Researcher: The target is deoxyuridine 5'-triphosphate nucleotidohydrolase.

Target sequence: MSEVRVLISAPEGFAPVYAKPGDAGADLRSFVATTVPARSRVLVPTGVSIALPNGYVGLVHPRSGLAAKHGITVLNTPGTIDAGYRGEIMVILYNSSDTDFEIAAGDRIAQLLIQSVEKAVFTAVDKLPDSERGETGFGSSGRA

Starting binder: MNEKTKIMQELEALAAEFSEKMRKGQFNPKKGKLSPEELVKKFVKIYKKNKGKFTKEFQKSFRLYLIFLMKKYGYKGYEKYKKLLLQ

Structure prediction before any mutation:
């Protein structure tokens, strides 16, 4: 697995960490104790800011356990952190359930993925070239 | 949404706006916009008025968040408002 140098500013104990070898995302923790009310969203601070090198993006994804067990997701998943963004990583948690969800300070609320990303150069055309797939969205090759 | 949740969200929003303005090093005094000092003053006022409605953990985490931000950005009002939040 390749590595990329990412500069970080974070309170003690709040730097994102990869919990297990091979994990794609590093854990993000809530800096505050707060409640995500039923059927509502809350903006949650992490205290974390990063400086990504050009050509990389940070992606804030939900934790599968919170989603599966409590209906908690990141409303704007994946929350996109541009290479030039120096602000605090904020997590927009959404509670899809009928019960309030309590967050303690230090709880893991999301995960941060770092990926390479391309910048497109768009060329306008009047008509797109034909392709074998055309406008079909489903895999017509079937399963063997 | 209950009253406590609205207060928590307002405190978070004030702190977030303070953080953004301090990070950028700019103040835009357009109509309806608050300065960094006005944001801190409003946070402290709302926090102190309402802190008794929250658990000790909520109280502690919210005041520590603003204190952390003020220290991070070298805000000149740090000592004054830290004392007010800890009273």
């Amino acid at each position: 697995m390749s590595e990329v140098r990412v500069l970080i500013s974070a309170p003690e104990g709040f730097a994102p960490v990869y919990a297990k070898p091979g994990d794609a995302g590093a854990d993000l923790r809530s800096f505050v104790a707060t409640t995500v009310p039923a059927r509502s969203r809350v903006l949650v601070p992490t205290g974390v800011s990063i400086a990504l090198p050009n050509g990389y993006v940070g992606l804030v994804h939900p934790r599968s356990g919170l989603a599966a067990k409590h209906g908690i997701t990141v409303l704007n998943t994946p929350g996109t952190i541009d290479a030039g963004y120096r602000g605090e990583i904020m997590v927009i948690l959404y509670n899809s359930s009928d019960t309030d969800f309590e967050i303690a300070a230090g709880d893991r609320i999301a995960q941060l993925l770092i990926q390479s990303v391309e910048k497109a150069v768009f060329t306008a055309v009047d008509k797109l070239p034909d392709s074998e797939r055309g406008e079909t969205g489903f895999g017509s090759s079937g399963r063997a | 949404m209950n009253e406590k949740t609205k207060i928590m969200q307002e405190l978070e929003a004030l702190a977030a706006e303070f953080s953004e303005k301090m990070r950028k090093g700019q103040f835009n005094p357009k109509k309806g916009k608050l300065s960094p000092e006005e944001l801190v003053k409003k946070f402290v006022k709302i926090y102190k008025k309402n802190k008794g409605k929250f658990t000790k953990e909520f109280q502690k985490s919210f005041r520590l968040y603003l204190i952390f931000l003020m220290k991070k950005y070298g805000y000149k009002g740090y000592e004054k408002y830290k004392k007010l939040l800890l009273q």

Modeller: All structures here are computed rather than measured, so every effect on binding is a prediction.

Researcher: The binder's Phe58, in helix 3, rests against target Thr34. What happens to binding in the Phe58Pro mutant?

Modeller: It likely stays put, so the starting binder remains the current lead. Proline touches target Ala33 instead, while binder Thr5, Gln9 and Glu57 lose contacts. Why those losses cost so little is unclear.

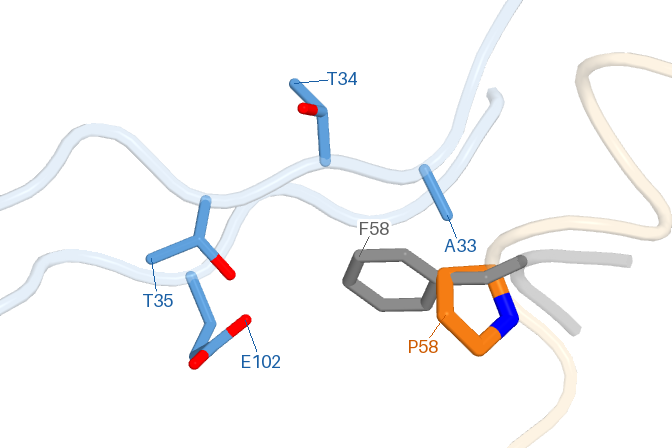
Phe58Pro near target Ala33 and Thr34, with the old side chain gray, the new one orange and target residues blue. These views use one predicted model apiece and draw its polar contacts as dashes; the text goes by what most predictions agree on, which may be fewer bonds.

Researcher: Binder Ser61, in helix 3, touches target Val32 and Ala33 and hydrogen-bonds to the latter's backbone. Is Ser61Tyr favourable?

Modeller: No, it is predicted to be unfavourable. The mutant has no reliable placement on the target. Perhaps the ring is too large for a spot so near the target's backbone.

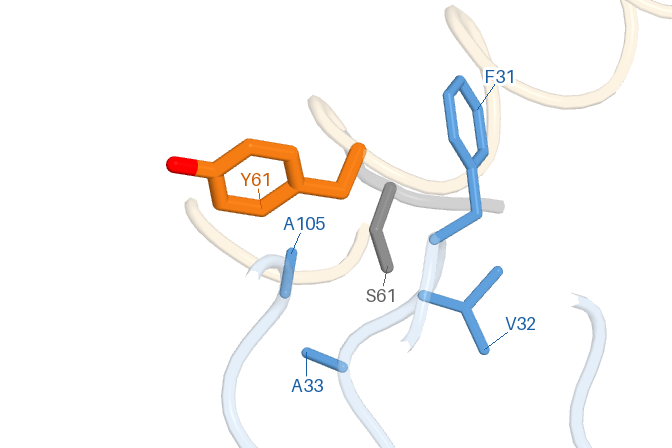
Ser61Tyr laid onto the earlier design's pose, beside target Val32 and Ala33.

Researcher: Binder Glu57, a turn earlier, lies against target Ala33. Would Glu57Tyr be an upgrade?

Modeller: No, a predicted downgrade. The pose becomes uncertain, so contacts cannot explain it, though a rigid ring may fit less easily than flexible glutamate.

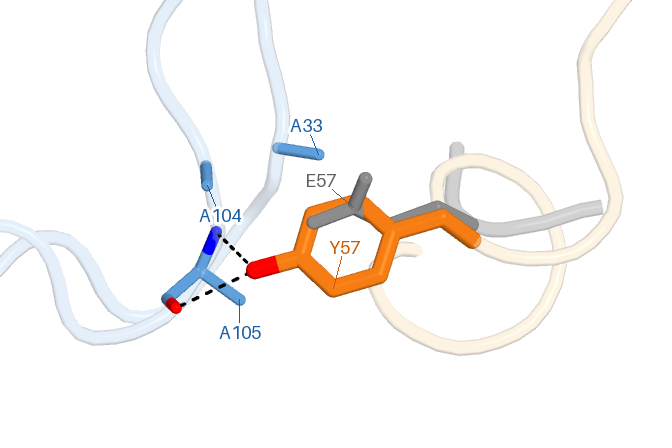
Glu57Tyr with target Ala33, Ala104 and Ala105.

Researcher: Back at binder Ser61, with its hydrogen bond to target Ala33, what does Ser61Ile do to binding?

Modeller: It likely goes down, and no dependable pose emerges. Isoleucine has no hydroxyl for that bond, and its branched side chain may crowd the site.

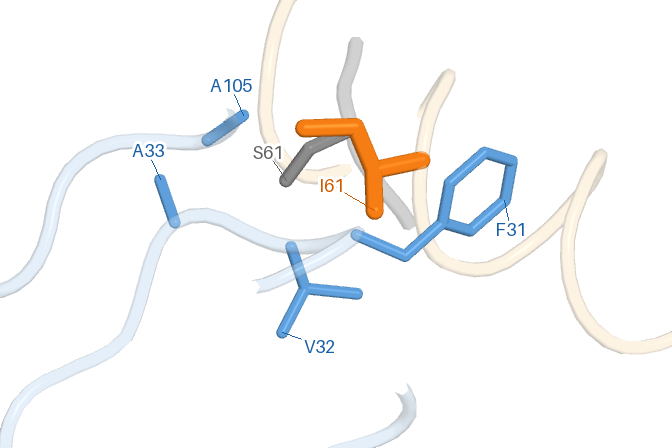
Ser61Ile with target Phe31, Val32 and Ala33.

Researcher: Binder Phe68, further along helix 3, sits against target Pro11, Phe31 and Gly47. Is Phe68Trp a favourable swap?

Modeller: Yes, the prediction is favourable, and this becomes the current lead. Tryptophan meets the same residues, and its broader ring probably covers that nonpolar patch more fully.

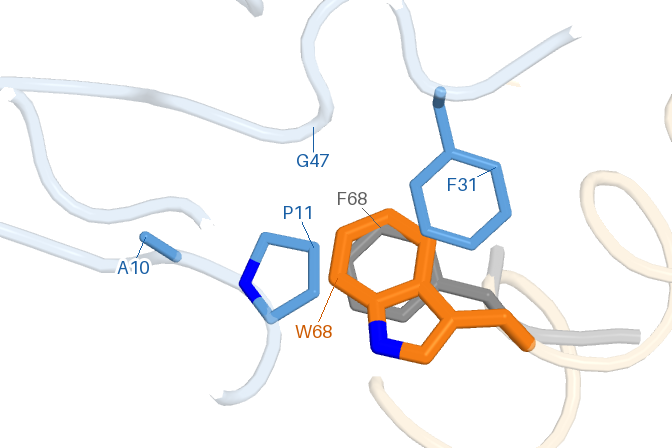
Phe68Trp with target Ala10, Pro11, Phe31 and Gly47.

Researcher: In this lead, Glu12 of helix 1 touches target Val42 and Leu43 and hydrogen-bonds to the Leu43 backbone. Suppose someone swaps in Glu12Ile. Is that an upgrade?

Modeller: Yes, a large predicted upgrade, making Glu12Ile/Phe68Trp the current lead. Isoleucine nestles against target Leu43 and Pro45. Binder Gln9 now touches target Val42 and Leu43, and its hydrogen bond moves from the backbone of target Arg41 to that of Leu43. Binder Met8 leaves target Thr35, and binder Ser19 loses its bond to target Glu88. The likely gain is that a hydrophobic side chain replaces a charge on a greasy surface, while glutamine satisfies the backbone.

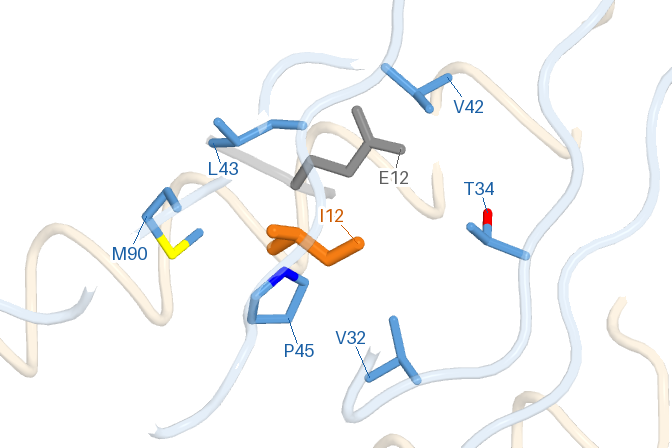
Glu12Ile with target Val42, Leu43 and Pro45.

Researcher: Binder Ser61 still touches target Val32 and bonds to the Ala33 backbone. What happens to binding with Ser61Ile in this lead?

Modeller: It likely falls steeply, again without a trustworthy pose. The gains elsewhere apparently cannot make up for losing the small hydrogen-bonding residue.

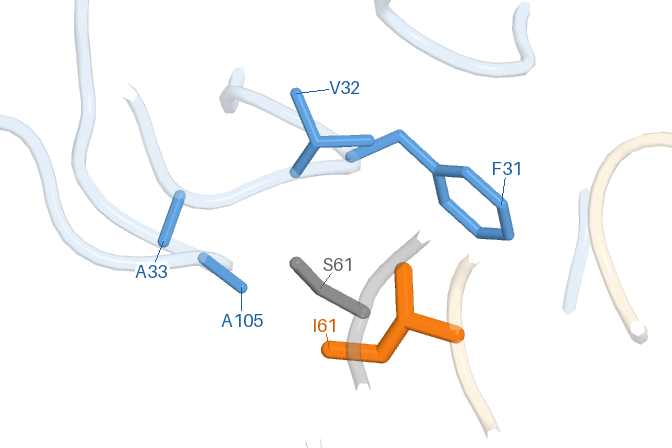
Ser61Ile in the Glu12Ile/Phe68Trp binder, near target Val32 and Ala33.

Researcher: Binder Leu69, in helix 3, only grazes target Glu88. Is Leu69Asn favourable?

Modeller: It is predicted to be neutral, and is not kept. Asparagine finds no lasting partner. Binder Ile12 loses contact with target Leu43, and binder Trp68 with target Gly47, at no evident cost. Position 69 seems peripheral.

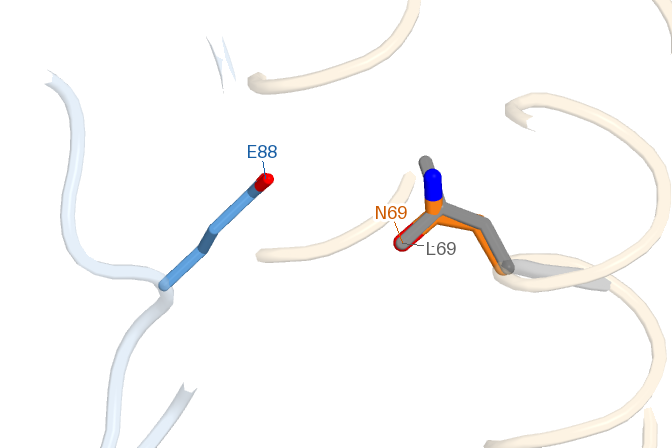
Leu69Asn beside target Glu88.

Researcher: Binder Tyr65, also in helix 3, covers target Phe31, Val32, Pro45 and Glu88, hydrogen-bonding to the last. Would Tyr65Leu be an upgrade?

Modeller: No, more of a wash in the prediction, so tyrosine stays. Leucine keeps the nonpolar partners but not Glu88, and binder Leu64 picks up target Phe31. Hydrophobic coverage may matter more here than the hydrogen bond.

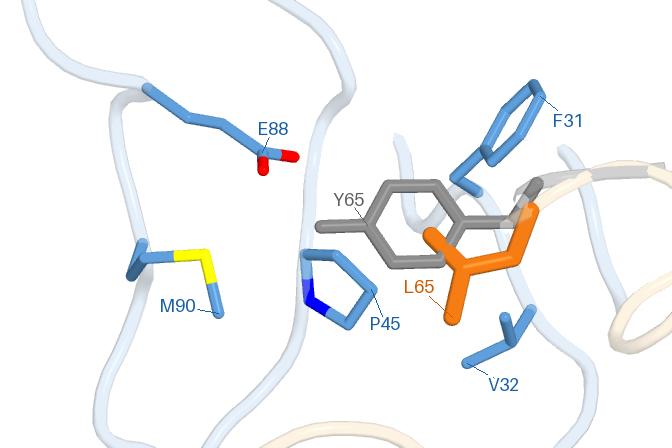
Tyr65Leu with target Phe31, Val32, Pro45 and Glu88.

Researcher: Binder Glu20, in helix 1, brushes target Tyr85, Gly87 and Glu88. What happens to binding with Glu20Ser?

Modeller: It likely holds level, and the current lead stands. Serine makes no consistent contact with that loop, suggesting that glutamate's light touch adds little.

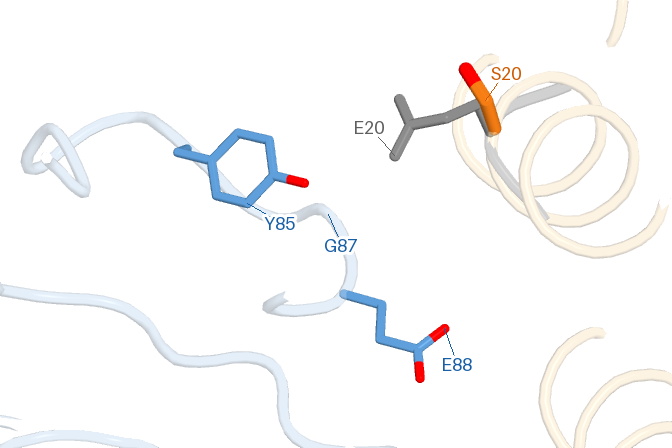
Glu20Ser with target Tyr85, Gly87 and Glu88.

Researcher: Binder Thr5, early in helix 1, leans on target Pro37. Is Thr5Val a favourable change?

Modeller: Neither favourable nor harmful, as modelled, so threonine remains. Valine also meets Pro37, though binder Ile12 slips off target Leu43. The similar shapes of threonine and valine probably serve equally well.

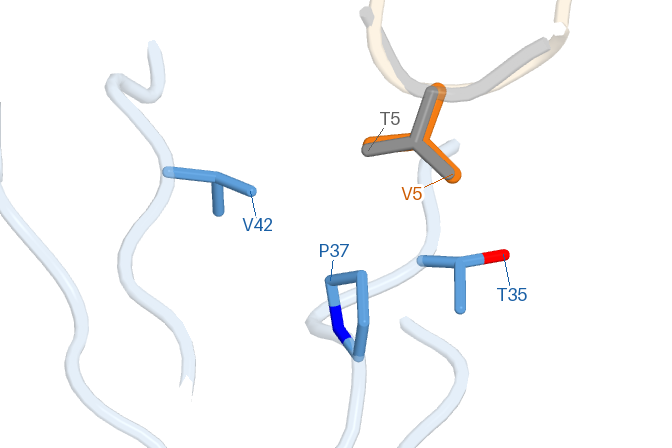
Thr5Val with target Thr35, Pro37 and Val42.

Researcher: The current lead's Ile12 lies on target Leu43 and Pro45. Would swapping in Ile12Arg be an upgrade?

Modeller: No, a large predicted downgrade. Arginine leaves both and hydrogen-bonds to target Thr34, while binder Gln9 loses its hold on target Val42 and Leu43. As with glutamate, a charged side chain seems poorly suited to this hydrophobic strand.

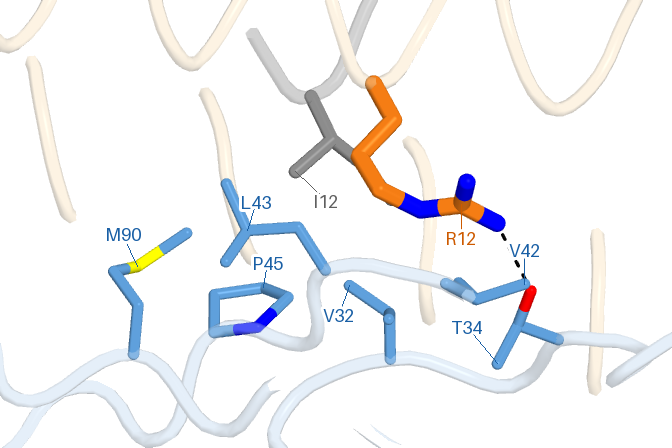
Ile12Arg with target Thr34, Leu43 and Pro45.

Researcher: At that same contact with target Leu43 and Pro45, what happens to binding in the Ile12Met mutant?

Modeller: It likely goes down. Methionine only skims the patch. Binder Gln9 trades target Leu43 for the Arg41 backbone, and binder Trp68 loses target Ala10, although binder Met8 gains target Thr34. Hydrophobicity alone seems insufficient, and isoleucine's compact, branched shape probably matters too.

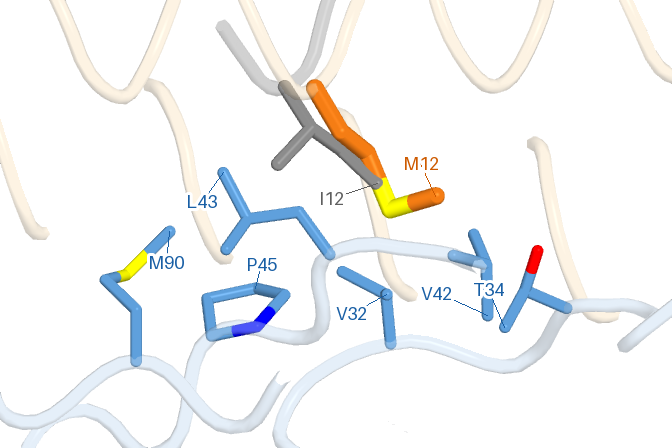
Ile12Met with target Val32, Thr34, Val42, Leu43 and Pro45.

Researcher: Binder Arg23, in helix 1, lies along target Arg86 and Gly87. Is Arg23Lys favourable?

Modeller: It is expected to be neutral, and is not carried forward. Lysine touches target Arg86 and hydrogen-bonds to its backbone, and binder Met8 reaches target Thr34. Either long, basic side chain appears to suit this loop.

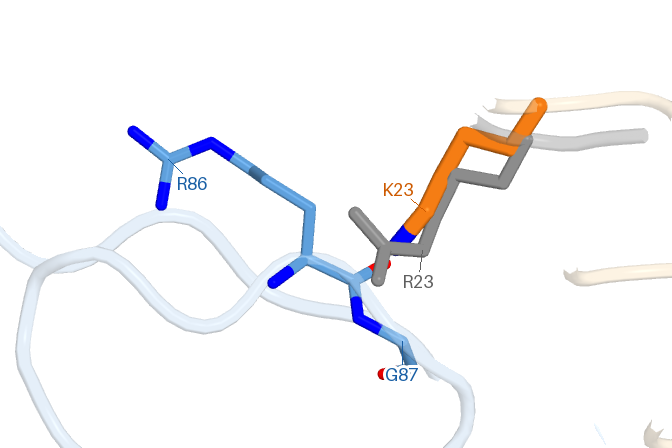
Arg23Lys with target Arg86 and Gly87.

Researcher: The current lead's Trp68 spans target Ala10, Pro11, Phe31 and Gly47. Would Trp68Thr be an upgrade?

Modeller: No, a predicted downgrade. Threonine retains only target Phe31, which binder Leu64 now also touches. Together with tryptophan's advantage over phenylalanine, this suggests the patch rewards a broad side chain.

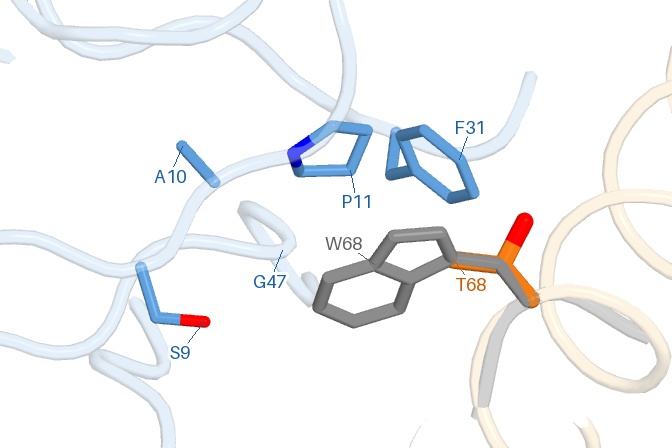
Trp68Thr with target Ala10, Pro11, Phe31 and Gly47.

Researcher: Binder Phe58 now has only a faint contact with target Ala33. What happens to binding with Phe58Glu?

Modeller: It likely goes up, and the swap joins the current lead. Glutamate settles against target Ala33, and binder Met8 gains target Thr34. However, the new charge lies near the target's similarly negative Glu102, and binder Lys72 loses its hydrogen bond to target Ser49. The contacts do not clearly explain the gain.

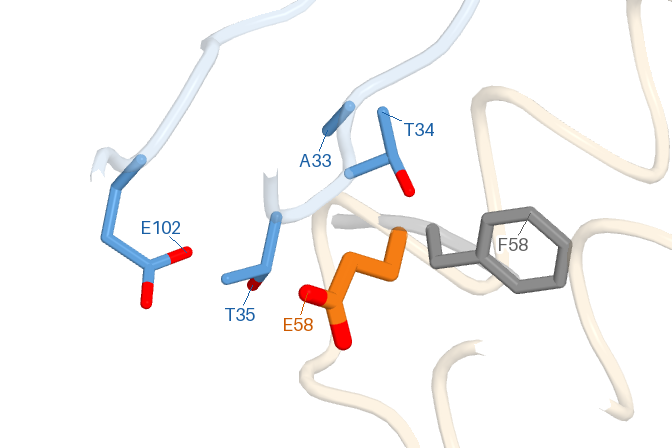
Phe58Glu with target Ala33, Thr34 and Glu102.

Researcher: Binder Phe62, in helix 3, presses on target Val32. Is Phe62Met favourable?

Modeller: The prediction is neutral, so phenylalanine stays. Methionine keeps the Val32 contact, while binder Ile12 loses target Leu43. A nonpolar side chain without a ring seems sufficient here.

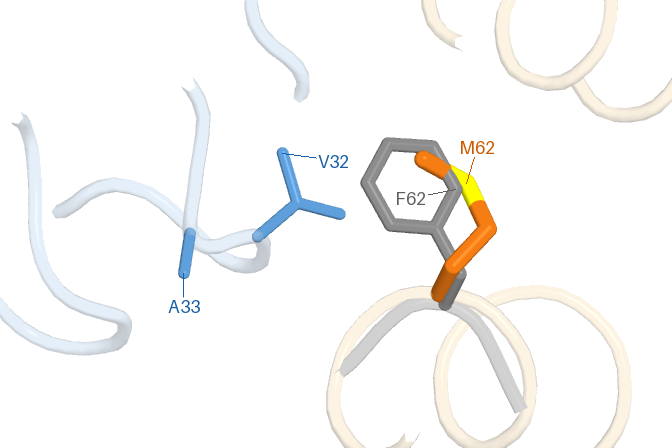
Phe62Met with target Val32 and Ala33.

Researcher: Which design comes out best overall?

Modeller: Glu12Ile/Phe58Glu/Phe68Trp, which is predicted to bind far better than the starting binder.

Its sequence: MNEKTKIMQELIALAAEFSEKMRKGQFNPKKGKLSPEELVKKFVKIYKKNKGKFTKEEQKSFRLYLIWLMKKYGYKGYEKYKKLLLQ

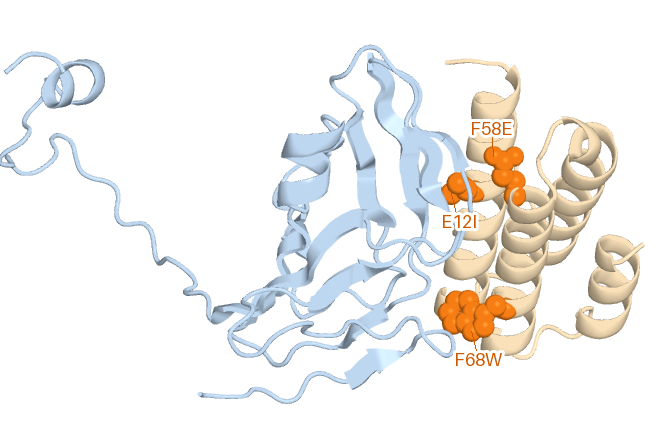
The final complex, with the target pale blue, the binder pale orange and the Glu12Ile/Phe58Glu/Phe68Trp side chains as orange spheres.

Researcher: What does this target want from a binder?

Modeller: The predictions favour well-fitted nonpolar side chains alongside hydrogen bonds to the target's backbone. On binder helix 1, that means isoleucine at 12 against target Leu43 and Pro45, with binder Gln9 bonding to the Leu43 backbone. On helix 3, it means a small serine at 61 bonding to target Ala33, and a broad tryptophan at 68 over target Ala10, Pro11, Phe31 and Gly47. Binder positions 62 and 65 supply hydrophobic cover around target Val32, and each tolerates a nonaromatic replacement. Glutamate is favoured over phenylalanine at 58 for unclear reasons, while the swaps at 5, 20, 23 and 69 make little difference.

The predictions argue against a charged residue or methionine at binder position 12, tyrosine at 57, bulky residues at 61, and a small side chain such as threonine at 68.